# Fitting a Helical Binder to the Alpha Subunit of L(+)-Tartrate Dehydratase

The target is the alpha subunit of L(+)-tartrate dehydratase, and the binding site poses a mixed chemical problem. Greasy helix side chains lie close to polar and charged ones, and nearby loops expose backbone groups that can hydrogen-bond. A binder has to bury nonpolar surface without leaving polar groups unsatisfied. Every structure and every verdict below was computed from a model's own judgment of the interface; nothing was measured in a laboratory.

Target sequence: MMSESNKQQAVNKLTEIVANFTAMISTRMPDDVVDKLKQLKDAETSSMGKIIYHTMFDNMQKAIDLNRPACQDTGEIMFFVKVGSRFPLLGELQSILKQAVEEATVKAPLRHNAVEIFDEVNTGKNTGSGVPWVTWDIIPDNDDAEIEVYMAGGGCTLPGRSKVLMPSEGYEGVVKFVFENISTLAVNACPPVLVGVGIATSVETAAVLSRKAILRPIGSRHPNPKAAELELRLEEGLNRLGIGPQGLTGNSSVMGVHIESAARHPSTIGVAVSTGCWAHRRGTLLVHADLTFENLSHTRSAL

Starting binder sequence: NEEDRIYKRSIKEIKSQMKYVRKQEGFTFSEFMEFLSDLRRFRRTARFLPEEKREEVEKLIEELFLVVVERYKAGNR

Backbone model:
């Protein structure tokens, strides 16, 4: 067991690491997002779409050059954490993440996006009651912490929907639900969007999975071949809608479609959709027991 | 009727925006994105117009887009 002085030093160090990482993801898009946007830009044939993609890349480059957020809506920060049961700071990690968000808010700087419900008071810190939200997976017999950081913008949150389908509606019901939501609401999320689909028993379990789905590297496939085929079918079909960058018509509507799933009750098909906008501010940080760390999402310095 | 009202309002608003944008020395990226949001609104409304009127409005939307891009580039060299 570490001494209190050594533990406090470790807490301070990890807080700074996460705060710096959180501030960085507001400035730089992850490698997979940049790669996908280049692919979509190169494939775009509409005159307006080509100009929009060029402007997006110009802005991303300026954000890097000036070390400032790429978008004024820096979003509400949330975490998905896979933490080993033997990670030394397991007990401190939730408060570390909260403090890191407050430090990143000043450092980047980040826009203030935490408003207390009912009182309608902006906290000025991007933290508040139950915020930052953290989803935890505990990994037995493991010493590491894998911290995924996501900045949820208001516009990309608005298309989020969840419902429970009857089993007779089947996977065609899932497809219909996804298409209806994306075809009507994706323009609010600043296309091209990343689409996360959750499939489970209930509104709440599907919703969590839909958020986990947008944290996967773009283009990764579900390990079940039937789900992977459905991801591809949805991606191809949604791109045929021709929503285009910023909803102004073009060859692409989505950056990808990812499905996350859990076993379900036989009487229900819970389905949810979440979206991430083109400025998909996600990062993945691997922290070891000795507090060395690896940036798994942003390994390149140039666009 | 309602189609004529929507059509005339759309034309007036787009032309007004175009005059406003032409007077600006430049924009931030955030302001550029706000103009694109206005273009989406104009296009969404235009979907309810007969083809001839819709095509006219969409041509003005594209013209406004090009003016916005020109002013954005001028302010961000």
């Amino acid at each position: 067991m570490m001494s209190e002085s050594n533990k406090q030093q470790a807490v301070n160090k990890l807080t700074e690491i996460v705060a710096n990482f959180t501030a960085m993801i507001s400035t730089r898009m992850p490698d997979d997002v940049v790669d996908k946007l280049k692919q979509l830009k190169d494939a775009e044939t509409s005159s307006m779409g080509k100009i929009i993609y060029h402007t997006m890349f110009d802005n991303m480059q300026k954000a890097i050059d000036l070390n400032r957020p790429a978008c004024q809506d820096t979003g509400e920060i949330m975490f998905f954490v896979k933490v080993g049961s033997r990670f030394p700071l397991l007990g401190e990690l939730q408060s570390i993440l909260k403090q890191a968000v407050e430090e990143a808010t000043v450092k980047a700087p980040l826009r203030h996006n935490a408003v207390e419900i009912f009182d309608e008071v902006n906290t000025g810190k991007n933290t508040g009651s139950g915020v930052p939200w953290v989803t935890w997976d505990i990994i037995p017999d493991n010493d590491d912490a894998e911290i995924e950081v996501y900045m949820a913008g208001g516009g990309c949150t608005l298309p989020g929907r969840s419902k429970v389908l009857m089993p007779s509606e089947g996977y065609e019901g899932v497809v219909k639900f996804v298409f209806e939501n994306i075809s009507t609401l994706a323009v609010n999320a600043c296309p091209p969007v990343l689409v996360g689909v959750g499939i489970a028993t209930s509104v709440e379990t599907a919703a969590v999975l839909s958020r986990k789905a947008i944290l996967r590297p773009i283009g990764s496939r579900h390990p079940n071949p039937k789900a992977a085929e459905l991801e591809l079918r949805l991606e191809e079909g949604l791109n045929r809608l021709g929503i285009g960058p910023q909803g102004l018509t073009g060859n692409s509507s989505v950056m990808g479609v990812h499905i996350e799933s859990a076993a379900r009750h036989p009487s229900t098909i819970g389905v949810a959709v979440s979206t991430g906008c083109w400025a998909h501010r996600r990062g993945t940080l691997l922290v070891h027991a000795d507090l060395t760390f690896e940036n798994l999402s942003h390994t390149r310095s140039a666009l | 009727n309602e189609e004529d009202r929507i059509y005339k309002r759309s034309i007036k608003e787009i032309k007004s925006q175009m005059k406003y944008v032409r007077k600006q020395e430049g924009f931030t990226f955030s302001e550029f994105m706000e103009f694109l949001s206005d273009l989406r609104r104009f296009r969404r409304t235009a979907r309810f117009l007969p083809e001839e009127k819709r095509e006219e409005v969409e041509k003005l939307i594209e013209e406004l887009f090009l003016v916005v891009v020109e002013r954005y580039k001028a302010g961000n060299r």

The starting binder was a 77-residue minibinder that met the target mainly through its second and third helices. On helix 2, F29 packed against target T55, M56, N59 and W278, while L36 and L39 covered target L248. R40 and R43 reached the backbone of the target's loops. On helix 3, F65 and V69 packed on the target's nonpolar helix surface around I51. Each variant below was compared with the baseline, meaning the best design up to that point.

## 1. M to E at position 33

This replacement on helix 2 was expected to enhance affinity, and it became the new baseline. M33 had only packed on target Q246. E33 kept that packing and added hydrogen bonds to target Q246 and W278, although binder S30 lost its hydrogen bond to the Q72 side chain. The likely benefit is that a charged, polar side chain could pair with polar groups that methionine could not.

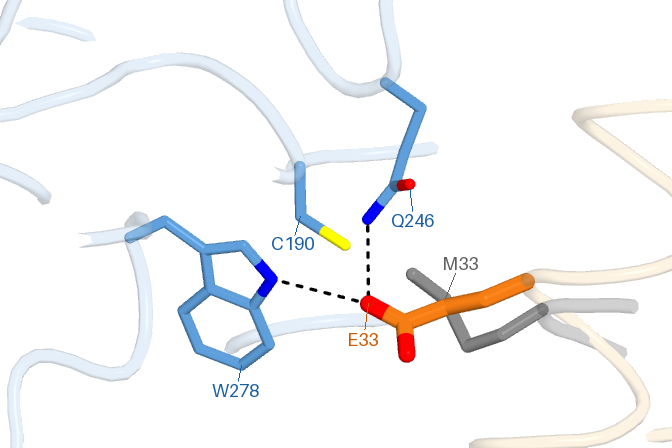
M to E at position 33, with the old side chain in gray, the new one in orange and target residues C190, Q246 and W278 in blue. Here and below, any dashes link polar atoms that lie close in one sampled model; the text follows the consensus of the predictions, so the two can differ.

## 2. F to W at position 65

On helix 3, this variant was expected to reduce affinity, so the baseline stood. F65 had packed on target M48, I51 and I52; W65 kept the first two but lost I52. Elsewhere, E33 lost its hydrogen bond to target W278, and L39 no longer packed on target L248. Tryptophan's larger ring system may have suited this nonpolar patch less well than phenylalanine.

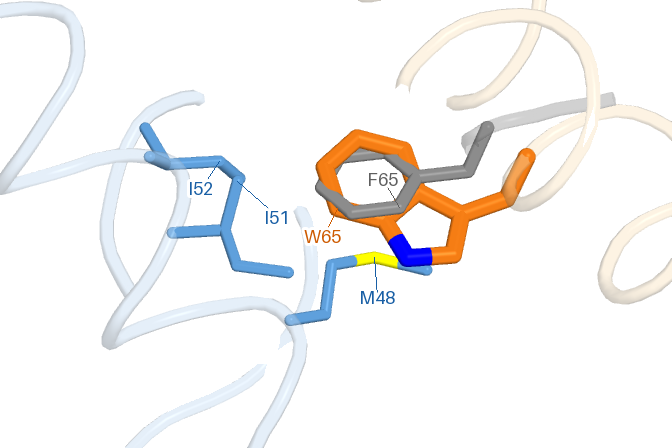
F to W at position 65, shown with target residues M48, I51 and I52.

## 3. F to T at position 32, with R to N at position 43

Together, these two helix 2 replacements were expected to reduce affinity greatly, and the baseline was kept. F32 had packed on target T55, whereas T32 made no steady contact. R43 had hydrogen-bonded to the backbone of target L248; the shorter N43 hydrogen-bonded to target T249 instead. A plausible reading is that lost aromatic surface and lost reach both hurt, but the pair cannot show which mattered more.

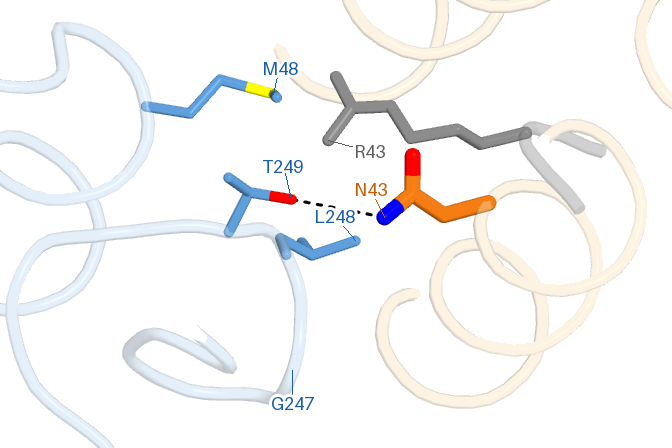
R to N at position 43, shown with target residues M48, G247, L248 and T249.

## 4. F to H at position 29, with N to Q at position 76

Affinity was expected to be reduced by this pair, which left the baseline in place. On helix 2, H29 still packed on target N59 and W278 but gave up T55 and M56. Near the end of helix 3, N76 had used its backbone to hydrogen-bond to target K62; Q76 used its side chain and also packed there. Since contact at K62 was maintained, the smaller, more polar ring at position 29 is the likelier weakness, though the two were not separated.

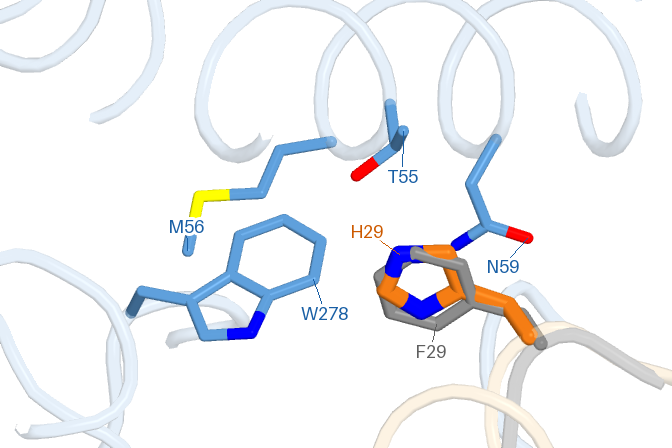
F to H at position 29, shown with target residues T55, M56, N59 and W278.

## 5. F to E at position 29

Here the expected effect was a large reduction in affinity, and the baseline did not change. F29 had packed on target T55, M56, N59 and W278. With E29, the model could not settle on a reliable placement for the binder, so no new contacts can be trusted. A negative charge probably could not replace the ring's nonpolar surface.

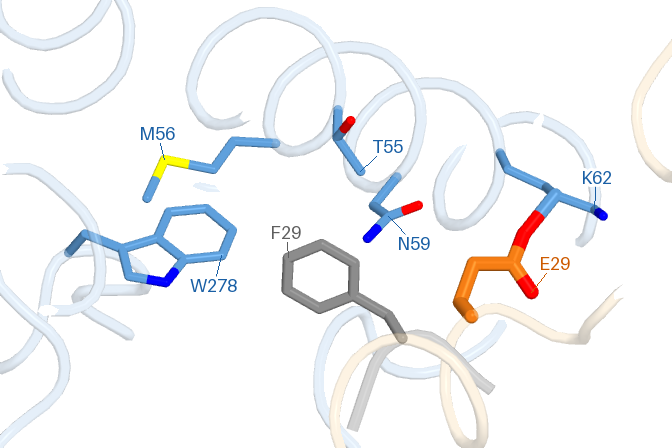
F to E at position 29, shown with target residues T55, M56, N59, K62 and W278.

## 6. F to L at position 29

This variant, too, was expected to reduce affinity greatly, and it was not carried forward. Leucine is nonpolar, yet L29 again left the model without a dependable binding arrangement. Greasiness alone therefore seems insufficient at this position; the size and flat aromatic face of phenylalanine probably matter as well.

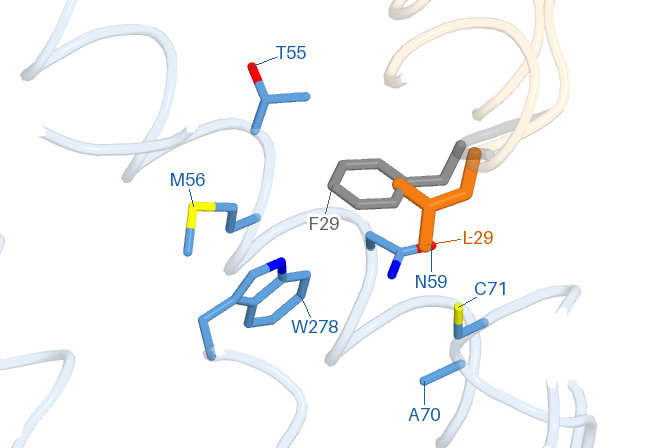
F to L at position 29, with the variant laid onto the earlier design's pose beside target residues T55, M56, N59, A70, C71 and W278.

## 7. E to R at position 33

Reversing the charge at this position was expected to reduce affinity, so E33 stayed in the baseline. E33 had hydrogen-bonded to target Q246 and W278. R33 packed on target C190 and Q246 but made neither hydrogen bond. Packing was evidently no full substitute for the polar pairing that glutamate had provided.

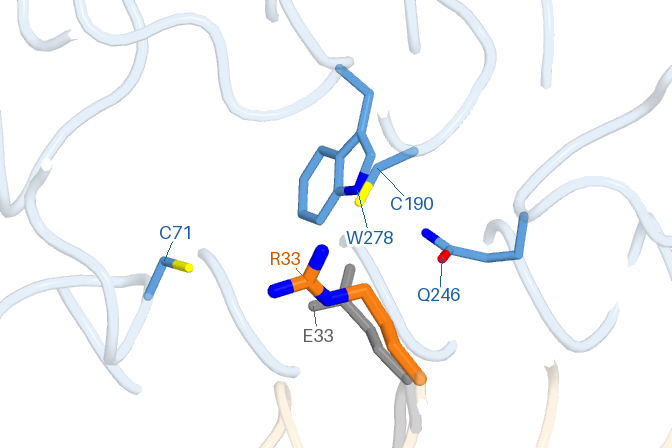
E to R at position 33, shown with target residues C71, C190, Q246 and W278.

## 8. T to N at position 28

In the loop before helix 2, this replacement was expected to leave affinity essentially unchanged, and the baseline was retained. Both T28 and N28 only grazed target Q72. The modelled hydrogen bonds from S30 to the Q72 backbone and from E33 to W278 disappeared, and the contacts do not explain why this cost so little.

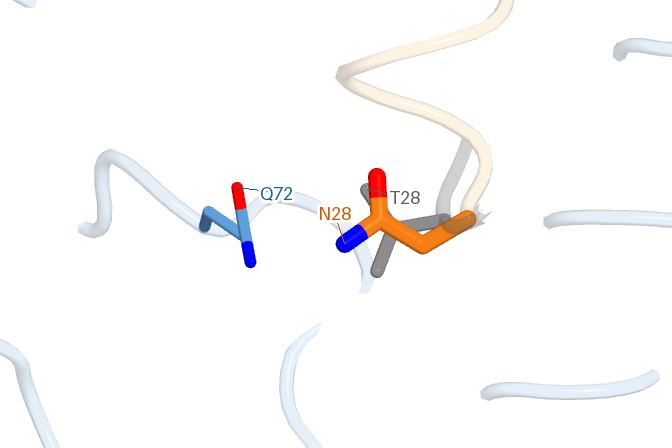
T to N at position 28, shown with target residue Q72.

## 9. K to M at position 73

Swapping this helix 3 lysine for methionine was expected to enhance affinity, and the variant became the new baseline. K73 had made only marginal contact with target H54, T55 and D58, while M73 packed on H54 and D58. Binder Y72 also gained a hydrogen bond to target D58, although E33 lost its bond to W278. Methionine's uncharged, flexible chain may simply have settled against the surface more easily.

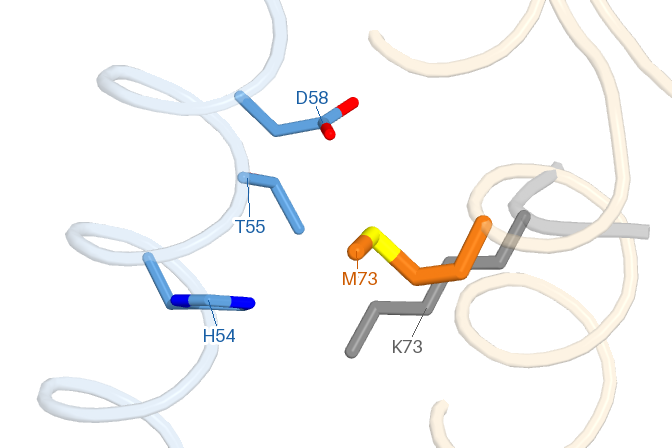
K to M at position 73, shown with target residues H54, T55 and D58.

## 10. R to K at position 41

No real change in affinity was expected from this helix 2 variant, and the baseline carried on. Neither R41 nor K41 held a steady contact with the target. The replacement also preserved the positive charge, which fits a neutral result.

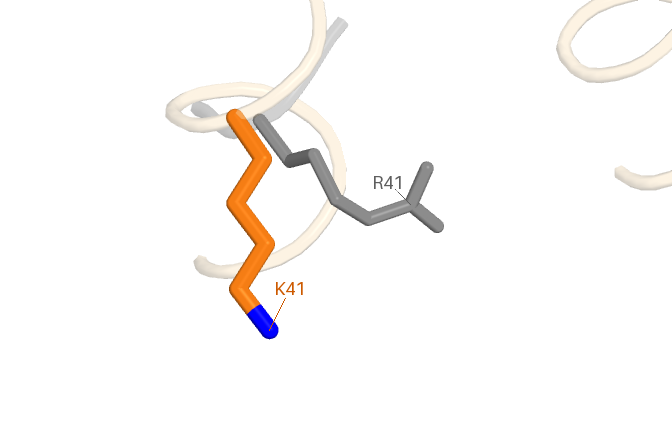
R to K at position 41, where no target residue lies close enough to be drawn.

## 11. P to S at position 50

For this loop replacement, affinity was expected to stay about the same, and the baseline was unaltered. P50 and S50 both lacked steady target contact, so a small change in polarity there had little to act on.

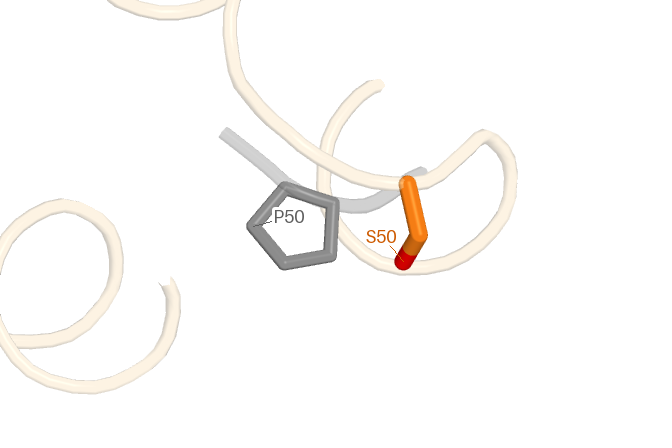
P to S at position 50, where no target residue lies close enough to be drawn.

## 12. Y to F at position 72, with N to M at position 76

This helix 3 pair was expected to reduce affinity greatly, so the baseline remained. Y72 had packed on target T55 and D58 and hydrogen-bonded to D58; F72 kept only the T55 packing. M76 gained packing on target D58 and K62, but M73 lost its packing on H54. Removing tyrosine's hydroxyl may have contributed, though the pair leaves each replacement's share unknown.

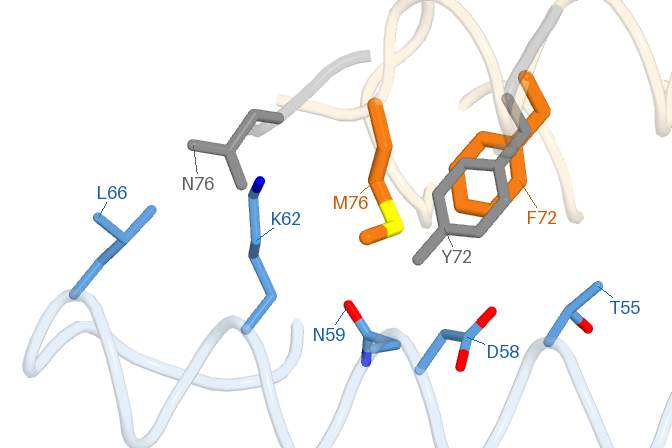
Y to F at position 72 and N to M at position 76, shown with target residues T55, D58, N59, K62 and L66.

## 13. R to M at position 77

At the binder's last residue, this variant was expected to reduce affinity, and R77 was kept. The backbone of R77 had hydrogen-bonded to target R68, while M77 made no steady contact. Y72 also lost its hydrogen bond to target D58. Because the lost bond at position 77 came from the backbone, side-chain chemistry does not directly explain the result.

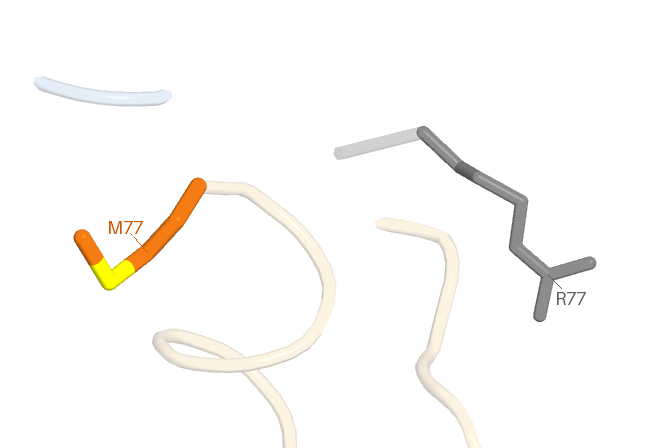
R to M at position 77, with the old binder laid onto the new pose and no target residue close enough to be drawn.

## 14. R to F at position 44, with L to Y at position 66

Made together, these replacements on helices 2 and 3 were expected to enhance affinity, and they entered the baseline. R44 had no steady target contact, but F44 packed on target T184 and V187. L66 had merely grazed target I51, whereas Y66 packed on M48 and I51. Added aromatic surface is a reasonable explanation, but the gain cannot be divided between them.

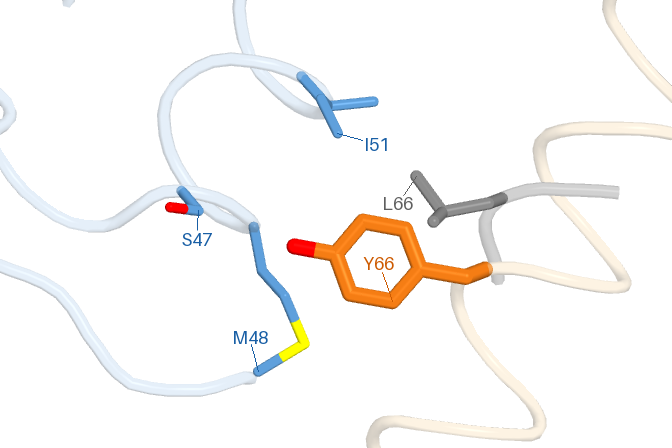
L to Y at position 66, shown with target residues S47, M48 and I51.

## The final design

The last variant was the overall best. It combined E33, F44, Y66 and M73, and its affinity was expected to be far higher than the starting binder's.

Final binder sequence: NEEDRIYKRSIKEIKSQMKYVRKQEGFTFSEFEEFLSDLRRFRFTARFLPEEKREEVEKLIEELFYVVVERYMAGNR

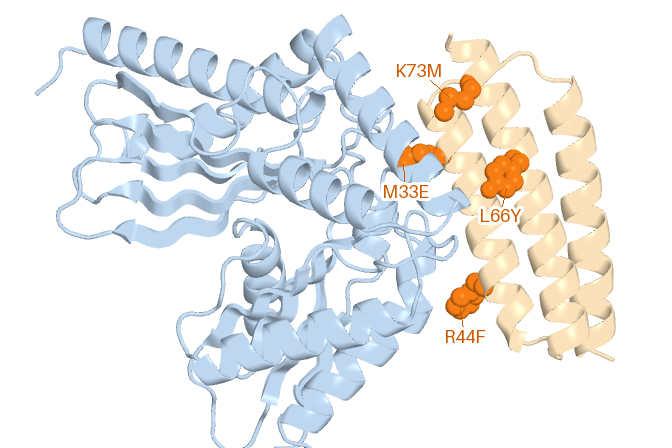
The whole final complex, with the target in pale blue, the binder in pale orange and the side chains that differ from the start as orange spheres.

## What this target wants from a binder

The predictions favor a nonpolar, aromatic-rich core with selective polar contacts around it. Position 29 most clearly wants phenylalanine: glutamate and leucine both failed badly in the model, and histidine fared worse as part of a pair. Phenylalanine is also favored over tryptophan at position 65, facing target M48, I51 and I52.

Near target Q246 and W278, position 33 favors glutamate over both methionine and arginine. Position 73 favors methionine over lysine, although its packing was not among the steady contacts of the final pose. F44 and Y66 are favored as a pair, extending contact to target T184 and V187 and to M48 and I51.

Keeping F32, R43 and Y72 is the cautious choice, since replacements there did poorly, but only in combination with others. R40 and R43 also hydrogen-bonded to the target's loop backbone in the final model. The predictions advise against putting charge or a smaller side chain at position 29, or positive charge at position 33. Positions 28, 41 and 50 appear tolerant of the single replacements tried.